# Editing a minibinder against Imm1

A surface that mixes exposed hydrocarbon with charged groups makes awkward demands. A binder has to cover the greasy parts without stranding a charge away from water. The site here, on the Streptomycetaceae immunity protein Imm1, had a leucine-rich patch, a tryptophan, an arginine and a loop with three consecutive aspartates.

Target: MTSTAPPSNDTAVEAIRTSLADGGHDPGEFLVLSLGAGPRHVIVRYNPDDDSWAQEPEHCAAYALALQHAGWGRALDLESLVLIPDVPLGAEPGRYIATWQIDVDGDDAAGAATEARERQLDPGVTEALWTLTDHVGRTTAVTTSDHTRP

Starting 94-residue minibinder: SDKEFLKSLVEEEYQDEVIEYYNELKDAFEKLKESVKNKGKKSKKKRAKDRKAFQDKYDLLLAFVASNSKNDFTIDDIEKVVKIYQGLKKKILQ

This is the structural model for those sequences.
């Protein structure tokens, strides 16, 4: 059977499922789903075989913590599901999106971008904090330093 | 209202259809509400089936909105759709 869903983040869905199982959660009690054809979001839902879903918030909190510990830093506990936003579609192992966020001023977006670039190239800035997102959407914070230790 | 909010999320051509998904969710909610009145062991399987149907209808509504949103289906929009589900669940579990 081929998927009837729009293009999905199947690799990330399986990585999320694996992260929860490695965290000790029963794969039979949760579902990992891509949302529709639109945004690149993945959700985790508590899905027990019985009528005991009153504990949904407790399970979602536990899922969010397990995912955050496994590197899914953008996992959000929404009480009735866990949301993992902006998951990459079809990315290759070894490829990363690197993000350096800074506050800058500017008269417009182009001017702000120019200032950001100037800060990035400033030899007085010796450290940079990066958020690296891997091919399945897991994030890691990495600090780089320009100065060399003797 | 829930209906007005849901209509505001989708392209105009899909506004009637999103209400059909919402009505199906409400129908599944009513079936589940009736099911949970029966607390015995004999009805446990029926309650579980009706709970899953309710959650399935919620999943369908959420996916429909995500697919047909006017703009990006933002985290804030998702949270508000989640609150519709939570409000119905609260009425069942009281």
């Amino acid at each position: 059977m081929t998927s009837t869903a729009p293009p999905s983040n199947d690799t990330a869905v399986e990585a999320i499922r694996t992260s929860l199982a490695d965290g000790g959660h029963d794969p039979g009690e949760f579902l990992v789903l891509s949302l529709g054809a639109g945004p690149r979001h993945v959700i985790v839902r508590y899905n027990p075989d019985d009528d005991s879903w009153a504990q949904e918030p407790e399970h979602c909190a536990a899922y969010a913590l397990a995912l955050q510990h496994a590197g899914w830093g953008r996992a959000l506990d929404l009480e009735s599901l866990v949301l993992i936003p902006d998951v990459p579609l079809g990315a290759e192992p070894g490829r990363y999106i690197a993000t350096w966020q800074i506050d800058v001023d500017g008269d417009d977006a182009a001017g702000a971008a120019t200032e950001a670039r100037e800060r990035q190239l400033d030899p007085g800035v010796t450290e940079a904090l990066w958020t690296l997102t891997d091919h399945v959407g897991r994030t890691t914070a990495v600090t780089t330093s320009d100065h060399t230790r003797p | 209202s829930d209906k007005e909010f849901l209509k505001s999320l989708v392209e105009e051509e899909y506004q009637d259809e999103v209400i059909e998904y919402y009505n199906e969710l409400k129908d599944a909610f009513e079936k589940l509400k009736e099911s949970v009145k029966n607390k015995g062991k004999k009805s446990k399987k029926k309650r579980a089936k009706d709970r899953k149907a309710f959650q399935d209808k919620y999943d369908l509504l959420l996916a429909f909105v995500a697919s047909n949103s006017k703009n990006d289906f933002t985290i804030d929009d998702i949270e508000k759709v989640v609150k519709i589900y939570q409000g119905l669940k609260k009425k069942i579990l009281q």

The binder met this site mainly with its third and fourth helices, and each mutant was built on the current lead, the best design so far. All structures and binding effects were computed, not measured, and may be mistaken.

## K52L and F54R

With K52L and F54R, the binder underperformed the starting design in the predictions. Both edits fell in helix 3. Lys52 had formed a salt bridge with target Asp49, which leucine could not replace. Phe54 had rested against target Trp53, which arginine only grazed. Either loss could have mattered, and both edits were dropped.

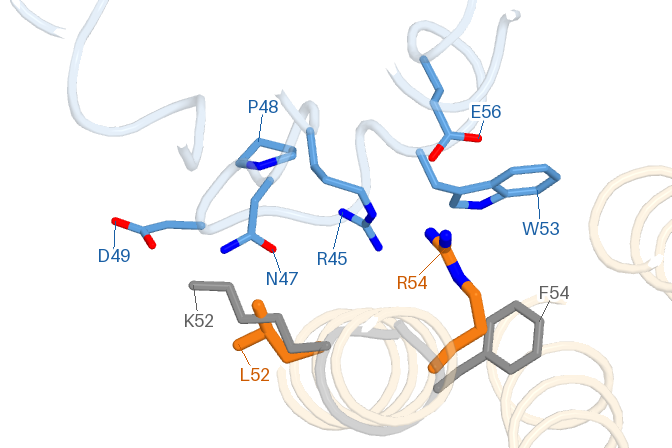
K52L and F54R near target Asp49 and Trp53, with old side chains gray, new ones orange and target residues blue. Throughout, dashed lines are the polar contacts of just the one model drawn; some don't hold up in repeat predictions, and the text doesn't count them.

## D59F and I78V

D59F with I78V likely favored complex formation. In helix 3, Phe59 traded a salt bridge with target Arg45 for packing against Ile43, Arg45 and Leu81, plausibly covering more nonpolar surface. In helix 4, the smaller Val78 kept target Leu83 but let go of His41. The pair shared the credit, and this mutant became the current lead.

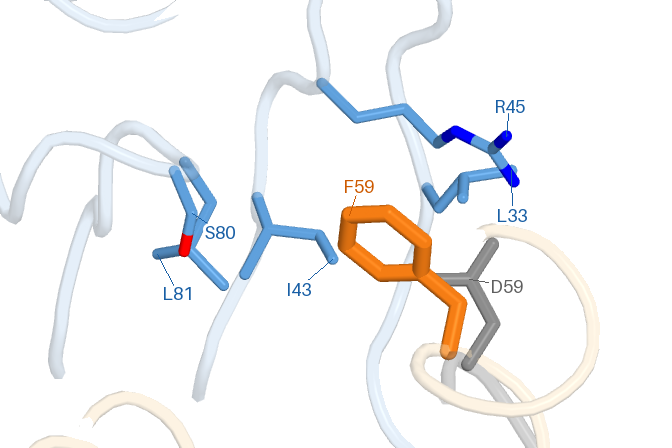
D59F among target Leu33, Ile43, Arg45 and Leu81.

## A48V and V78L

A48V and V78L seemed to leave predicted affinity intact. Val48, in helix 3, reached target Asp49 as well as Asp50, while the binder's Leu78 added the target's Leu78 to its Leu83 contact. Elsewhere, binder Phe73 lost its backbone hydrogen bond to target His41, perhaps offsetting those gains. Neither edit was kept.

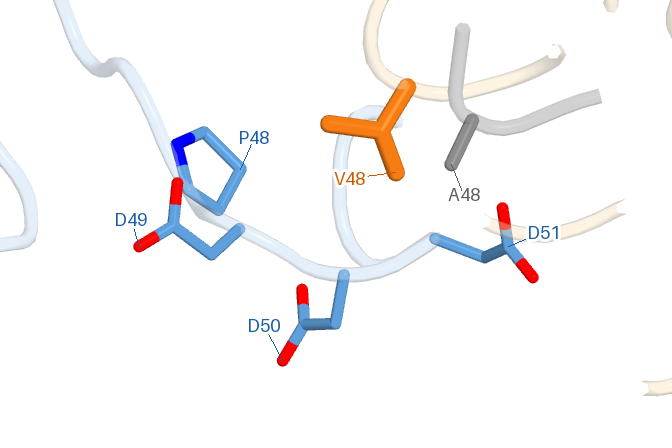
A48V beside target Asp49 and Asp50.

## A48V, R51M, F59N and Q86L

Compared with the current lead, A48V, R51M, F59N and Q86L were predicted to preserve affinity. Met51 stayed against target Trp53 but lacked arginine's hydrogen bonds to the Pro48 and Asp50 backbone. Asn59 swapped broad packing for a Leu33 contact and a hydrogen bond to target Arg45. Val48 and Leu86 added contacts with target Asp51 and with Glu79 and Ser80, respectively. The exchanges may have balanced, and the lead stood.

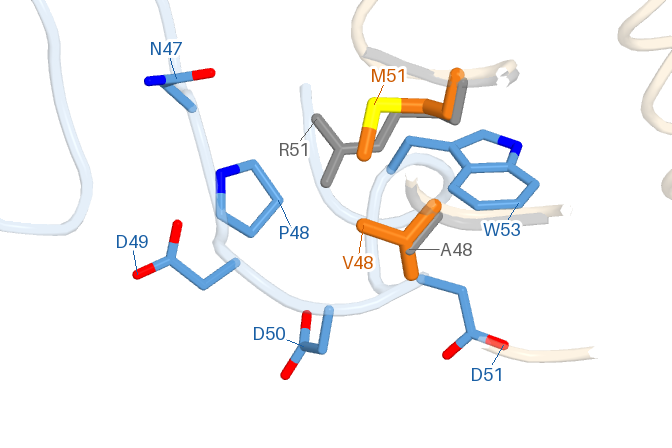
R51M and A48V near target Pro48, Asp50, Asp51 and Trp53.

## R51Q and F59H

What R51Q and F59H produced in the model was essentially unaltered binding. Gln51 hydrogen-bonded to the backbone of target Asp50 and Trp53, suggesting that a neutral donor could serve here. His59 leaned on target Leu33 in place of phenylalanine's partners. Neither edit was carried forward.

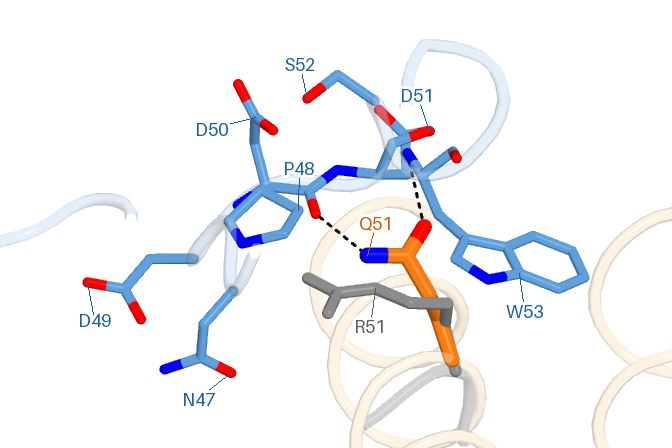
R51Q beside target Asp50, Asp51 and Trp53.

## A48V, Y58F, T74I and K91E

With A48V, Y58F, T74I and K91E, predicted recognition of the target improved. Val48 again spanned target Asp49 and Asp50, but it had appeared in two mutants that gained nothing. Phe58 lost tyrosine's hydrogen bond to target Ser80, and neither it, Ile74 in the loop, nor Glu91 in helix 4 touched the target steadily. Binder Phe59 and Ala66 picked up target Leu35 and Pro39, respectively, though other contacts vanished. The contacts did not clearly explain the gain. All four edits entered the current lead.

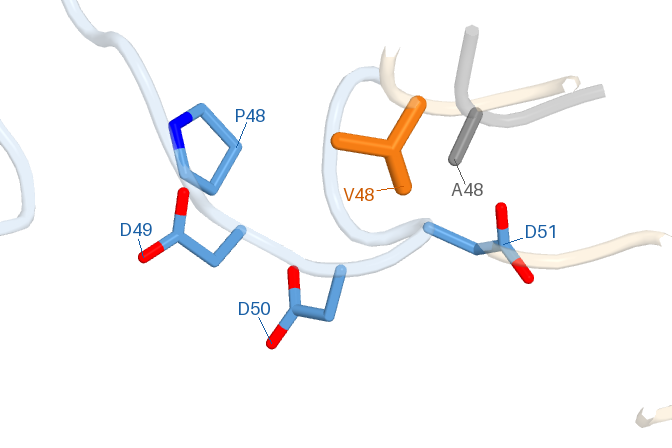
A48V against target Asp49 and Asp50.

## F54I, V78L, Y85I and Q86E

A mutant carrying F54I, V78L, Y85I and Q86E underperformed the current lead in the predictions. Phe54 and Tyr85 had both lain against target Trp53, with Tyr85 also hydrogen-bonding to Trp53 and Glu56. Neither isoleucine held a steady contact. Binder Leu78 only brushed target His41, and Glu86 put a negative charge near target Glu79. Lost aromatic packing and repulsion were both plausible causes, and the set was discarded.

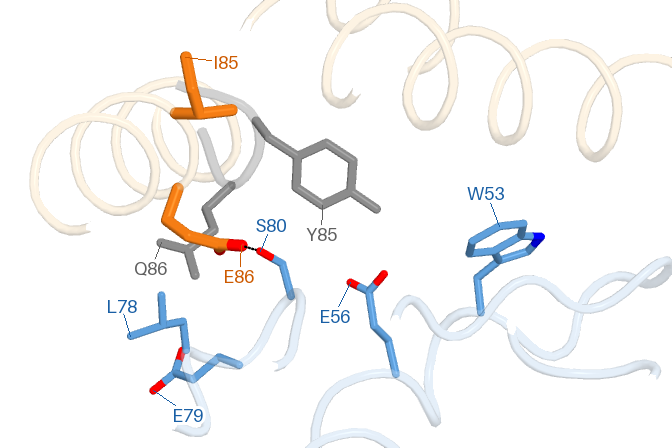
Q86E and Y85I near target Trp53, Glu56, Glu79 and Ser80.

## R51M and Q55S

R51M with Q55S likely left complex formation unaffected. Met51 again kept only target Trp53. In helix 3, Ser55 lost glutamine's hydrogen bond to target Glu56 but still made one to Arg45. The original hydrogen-bond network looked dispensable, though the lead stayed as it was.

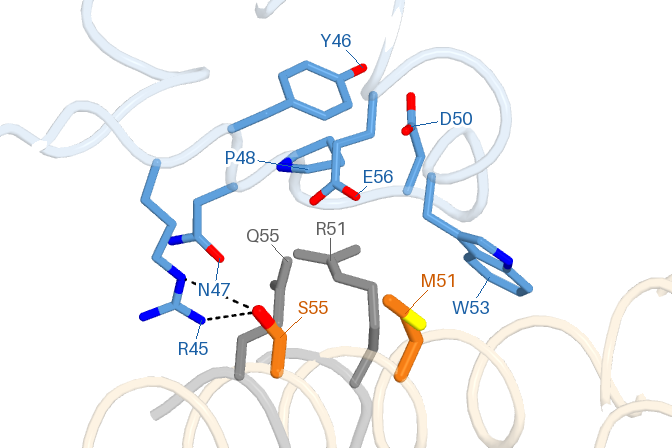
R51M and Q55S near target Arg45, Pro48, Trp53 and Glu56.

## K52S and F59M

K52S and F59M seemed to diminish predicted affinity. Ser52 lost the salt bridge to target Asp49 and made no lasting contact. Met59 retained target Leu33 and Ile43 but not Ser34 or Leu35. Since mutants with asparagine or histidine at 59 had held level, suspicion leaned toward the lysine's loss, without proof. Both edits were dropped.

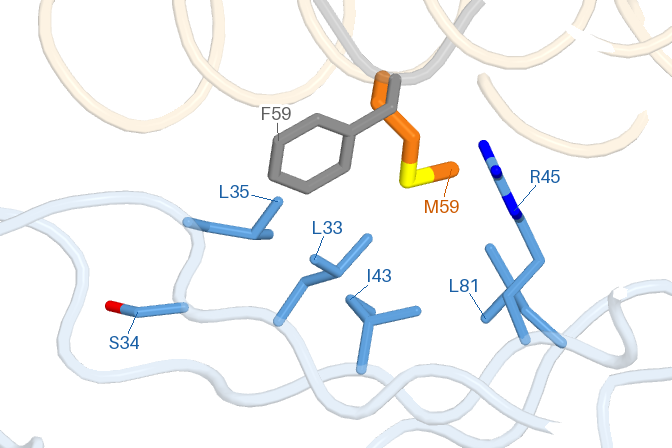
F59M among target Leu33, Ser34, Leu35 and Ile43.

## V36Y and Q55S

V36Y and Q55S were predicted to preserve the current lead's affinity. Val36, in helix 2, had no steady target contact, and tyrosine just skimmed target Asp51 and Trp53. Ser55 this time only grazed target Arg45 and Trp53, again suggesting that glutamine was optional. Neither edit was retained.

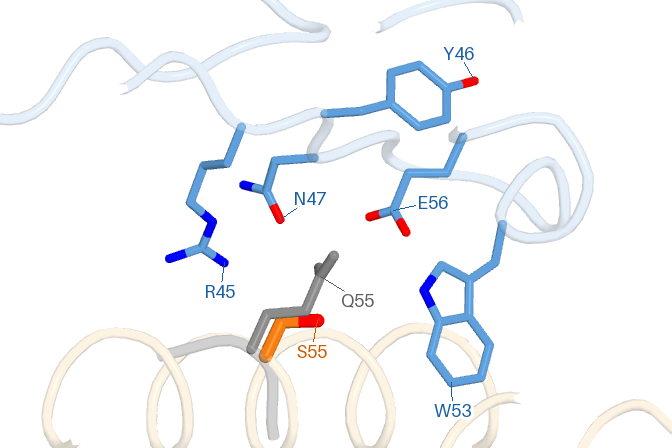
Q55S near target Arg45, Trp53 and Glu56.

## R47K, K52Q, A63Y and V78F

R47K, K52Q, A63Y and V78F produced little change in modelled binding. Lys47 lost arginine's salt bridge to target Asp51. Gln52, however, hydrogen-bonded to target Asp49 and the Pro48 backbone, perhaps standing in for lysine as leucine and serine had not. Tyr63 covered target Ser34 and Leu35, and Phe78 nestled among Leu35, Leu78, Leu81 and Leu83. The extra packing brought no net gain, so the lead stood.

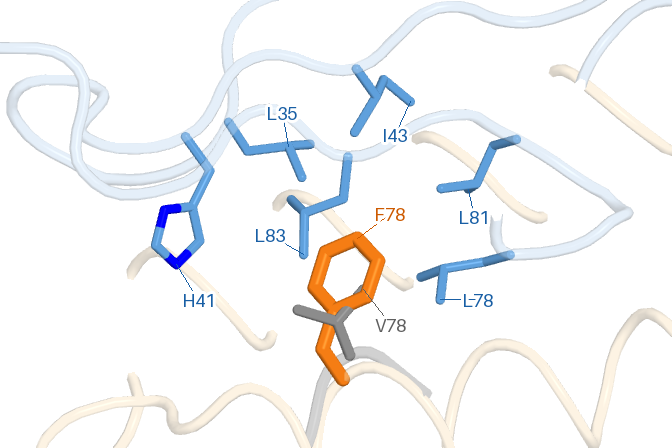
V78F among target Leu35, Leu78, Leu81 and Leu83.

## V78W and V82Y

With V78W and V82Y, predicted recognition deteriorated. Trp78 reached target Leu35 and His41 as well as Leu83. Tyr82 gave up valine's contact with target Leu81 for Leu78 and Ser80, hydrogen-bonding to the Leu78 backbone. Binder Ala66 and Phe73 lost their contacts, hinting that two large rings on helix 4 had displaced neighboring parts of the interface. Both were discarded.

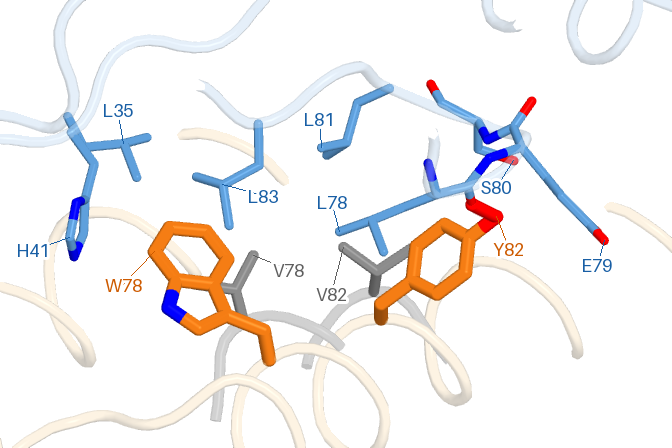
V78W and V82Y near target Leu35, His41, Leu78, Leu81 and Leu83.

## D56K, F73N, D77V and Q86L

The binder with D56K, F73N, D77V and Q86L performed like the current lead in the predictions. Lys56 forfeited a salt bridge to target Arg45, and Asn73 lost the backbone hydrogen bond to target His41. Leu86 traded hydrogen bonds with target Leu78 and Ser80 for contact with Glu79, while position 77 stayed off the interface. New contacts from binder Ser67, Ile74 and Val78 may have compensated. No edit was kept.

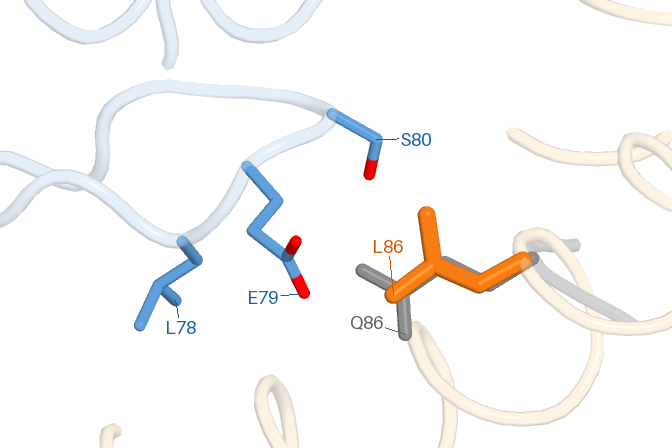
Q86L beside target Leu78, Glu79 and Ser80.

## Y21K and V36Y

Y21K and V36Y likely left complex formation unchanged. Both sat in helix 2, where neither tyrosine nor lysine at 21 engaged the target, and Tyr36 again only brushed target Asp51 and Trp53. These positions seemed too peripheral to matter much, and the lead stood.

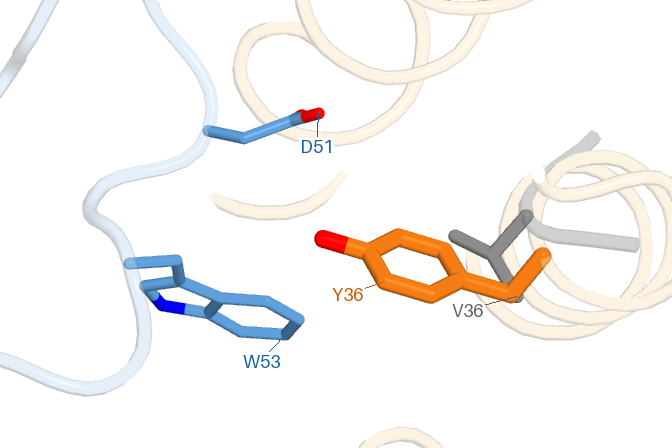
V36Y near target Asp51 and Trp53.

## R51E, K52E, Q55L and E79I

R51E, K52E, Q55L and E79I seemed to diminish predicted affinity sharply. Glu51 kept target Trp53 but lost the hydrogen bonds to the loop backbone, and Glu52 lost the Asp49 salt bridge. Leu55 touched target Arg45 without hydrogen bonding, and Ile79 let go of target Leu78. Because neutral residues at 51 had been tolerated, the likeliest explanation was repulsion between the new glutamates and the target's aspartates. The set was rejected.

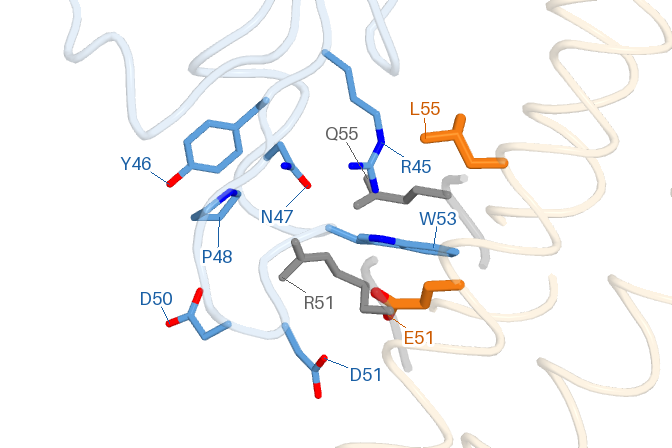
R51E and Q55L near target Arg45, Asp49, Asp50, Asp51 and Trp53.

## Q55L and D56R

Against the current lead, Q55L and D56R were predicted to preserve affinity. Leu55 left target Arg45 and Glu56 to rest on Trp53, and Arg56 lost the salt bridge to Arg45. This suggested that Q55L alone had not caused the previous drop. Neither edit was adopted.

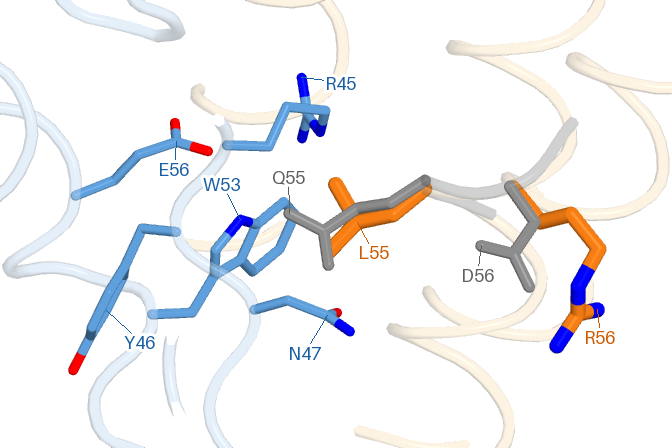
Q55L and D56R near target Arg45, Trp53 and Glu56.

## A48V, Y58F, D59F, T74I, I78V and K91E together

The best design combined these six edits. It was predicted to bind better than the starting design, with a confidently modelled interface.

Final sequence: SDKEFLKSLVEEEYQDEVIEYYNELKDAFEKLKESVKNKGKKSKKKRVKDRKAFQDKFFLLLAFVASNSKNDFIIDDVEKVVKIYQGLKKEILQ

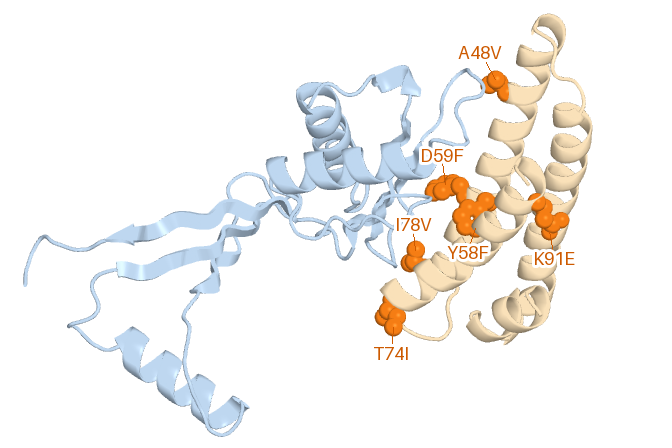
The final complex, with the target pale blue, the binder pale orange and side chains that differ from the start as orange spheres.

## What the predictions favored at this site

Around target Trp53, the predictions favored keeping the binder's aromatic Phe54 and Tyr85, backed by Leu32, Lys89, Ile92 and Leu93. Both mutants that replaced Phe54 fared worse, though each carried other edits.

Facing the aspartate loop, they favored a side chain at binder position 52 able to reach target Asp49 and donate a hydrogen bond, as lysine and glutamine did. Position 51 accepted arginine, glutamine or methionine, and positions 55 and 56 were forgiving.

Over the target's leucine-rich patch, the best design used nonpolar Phe59, Leu62, Ala66, Ile75, Val78 and Val82, although mutants with polar residues at 59 or phenylalanine at 78 held level. The combinations to avoid, by these predictions, were paired bulky rings at 78 and 82, loss of the aromatics around Trp53 and, above all, glutamates at 51 and 52 facing the target's acidic loop.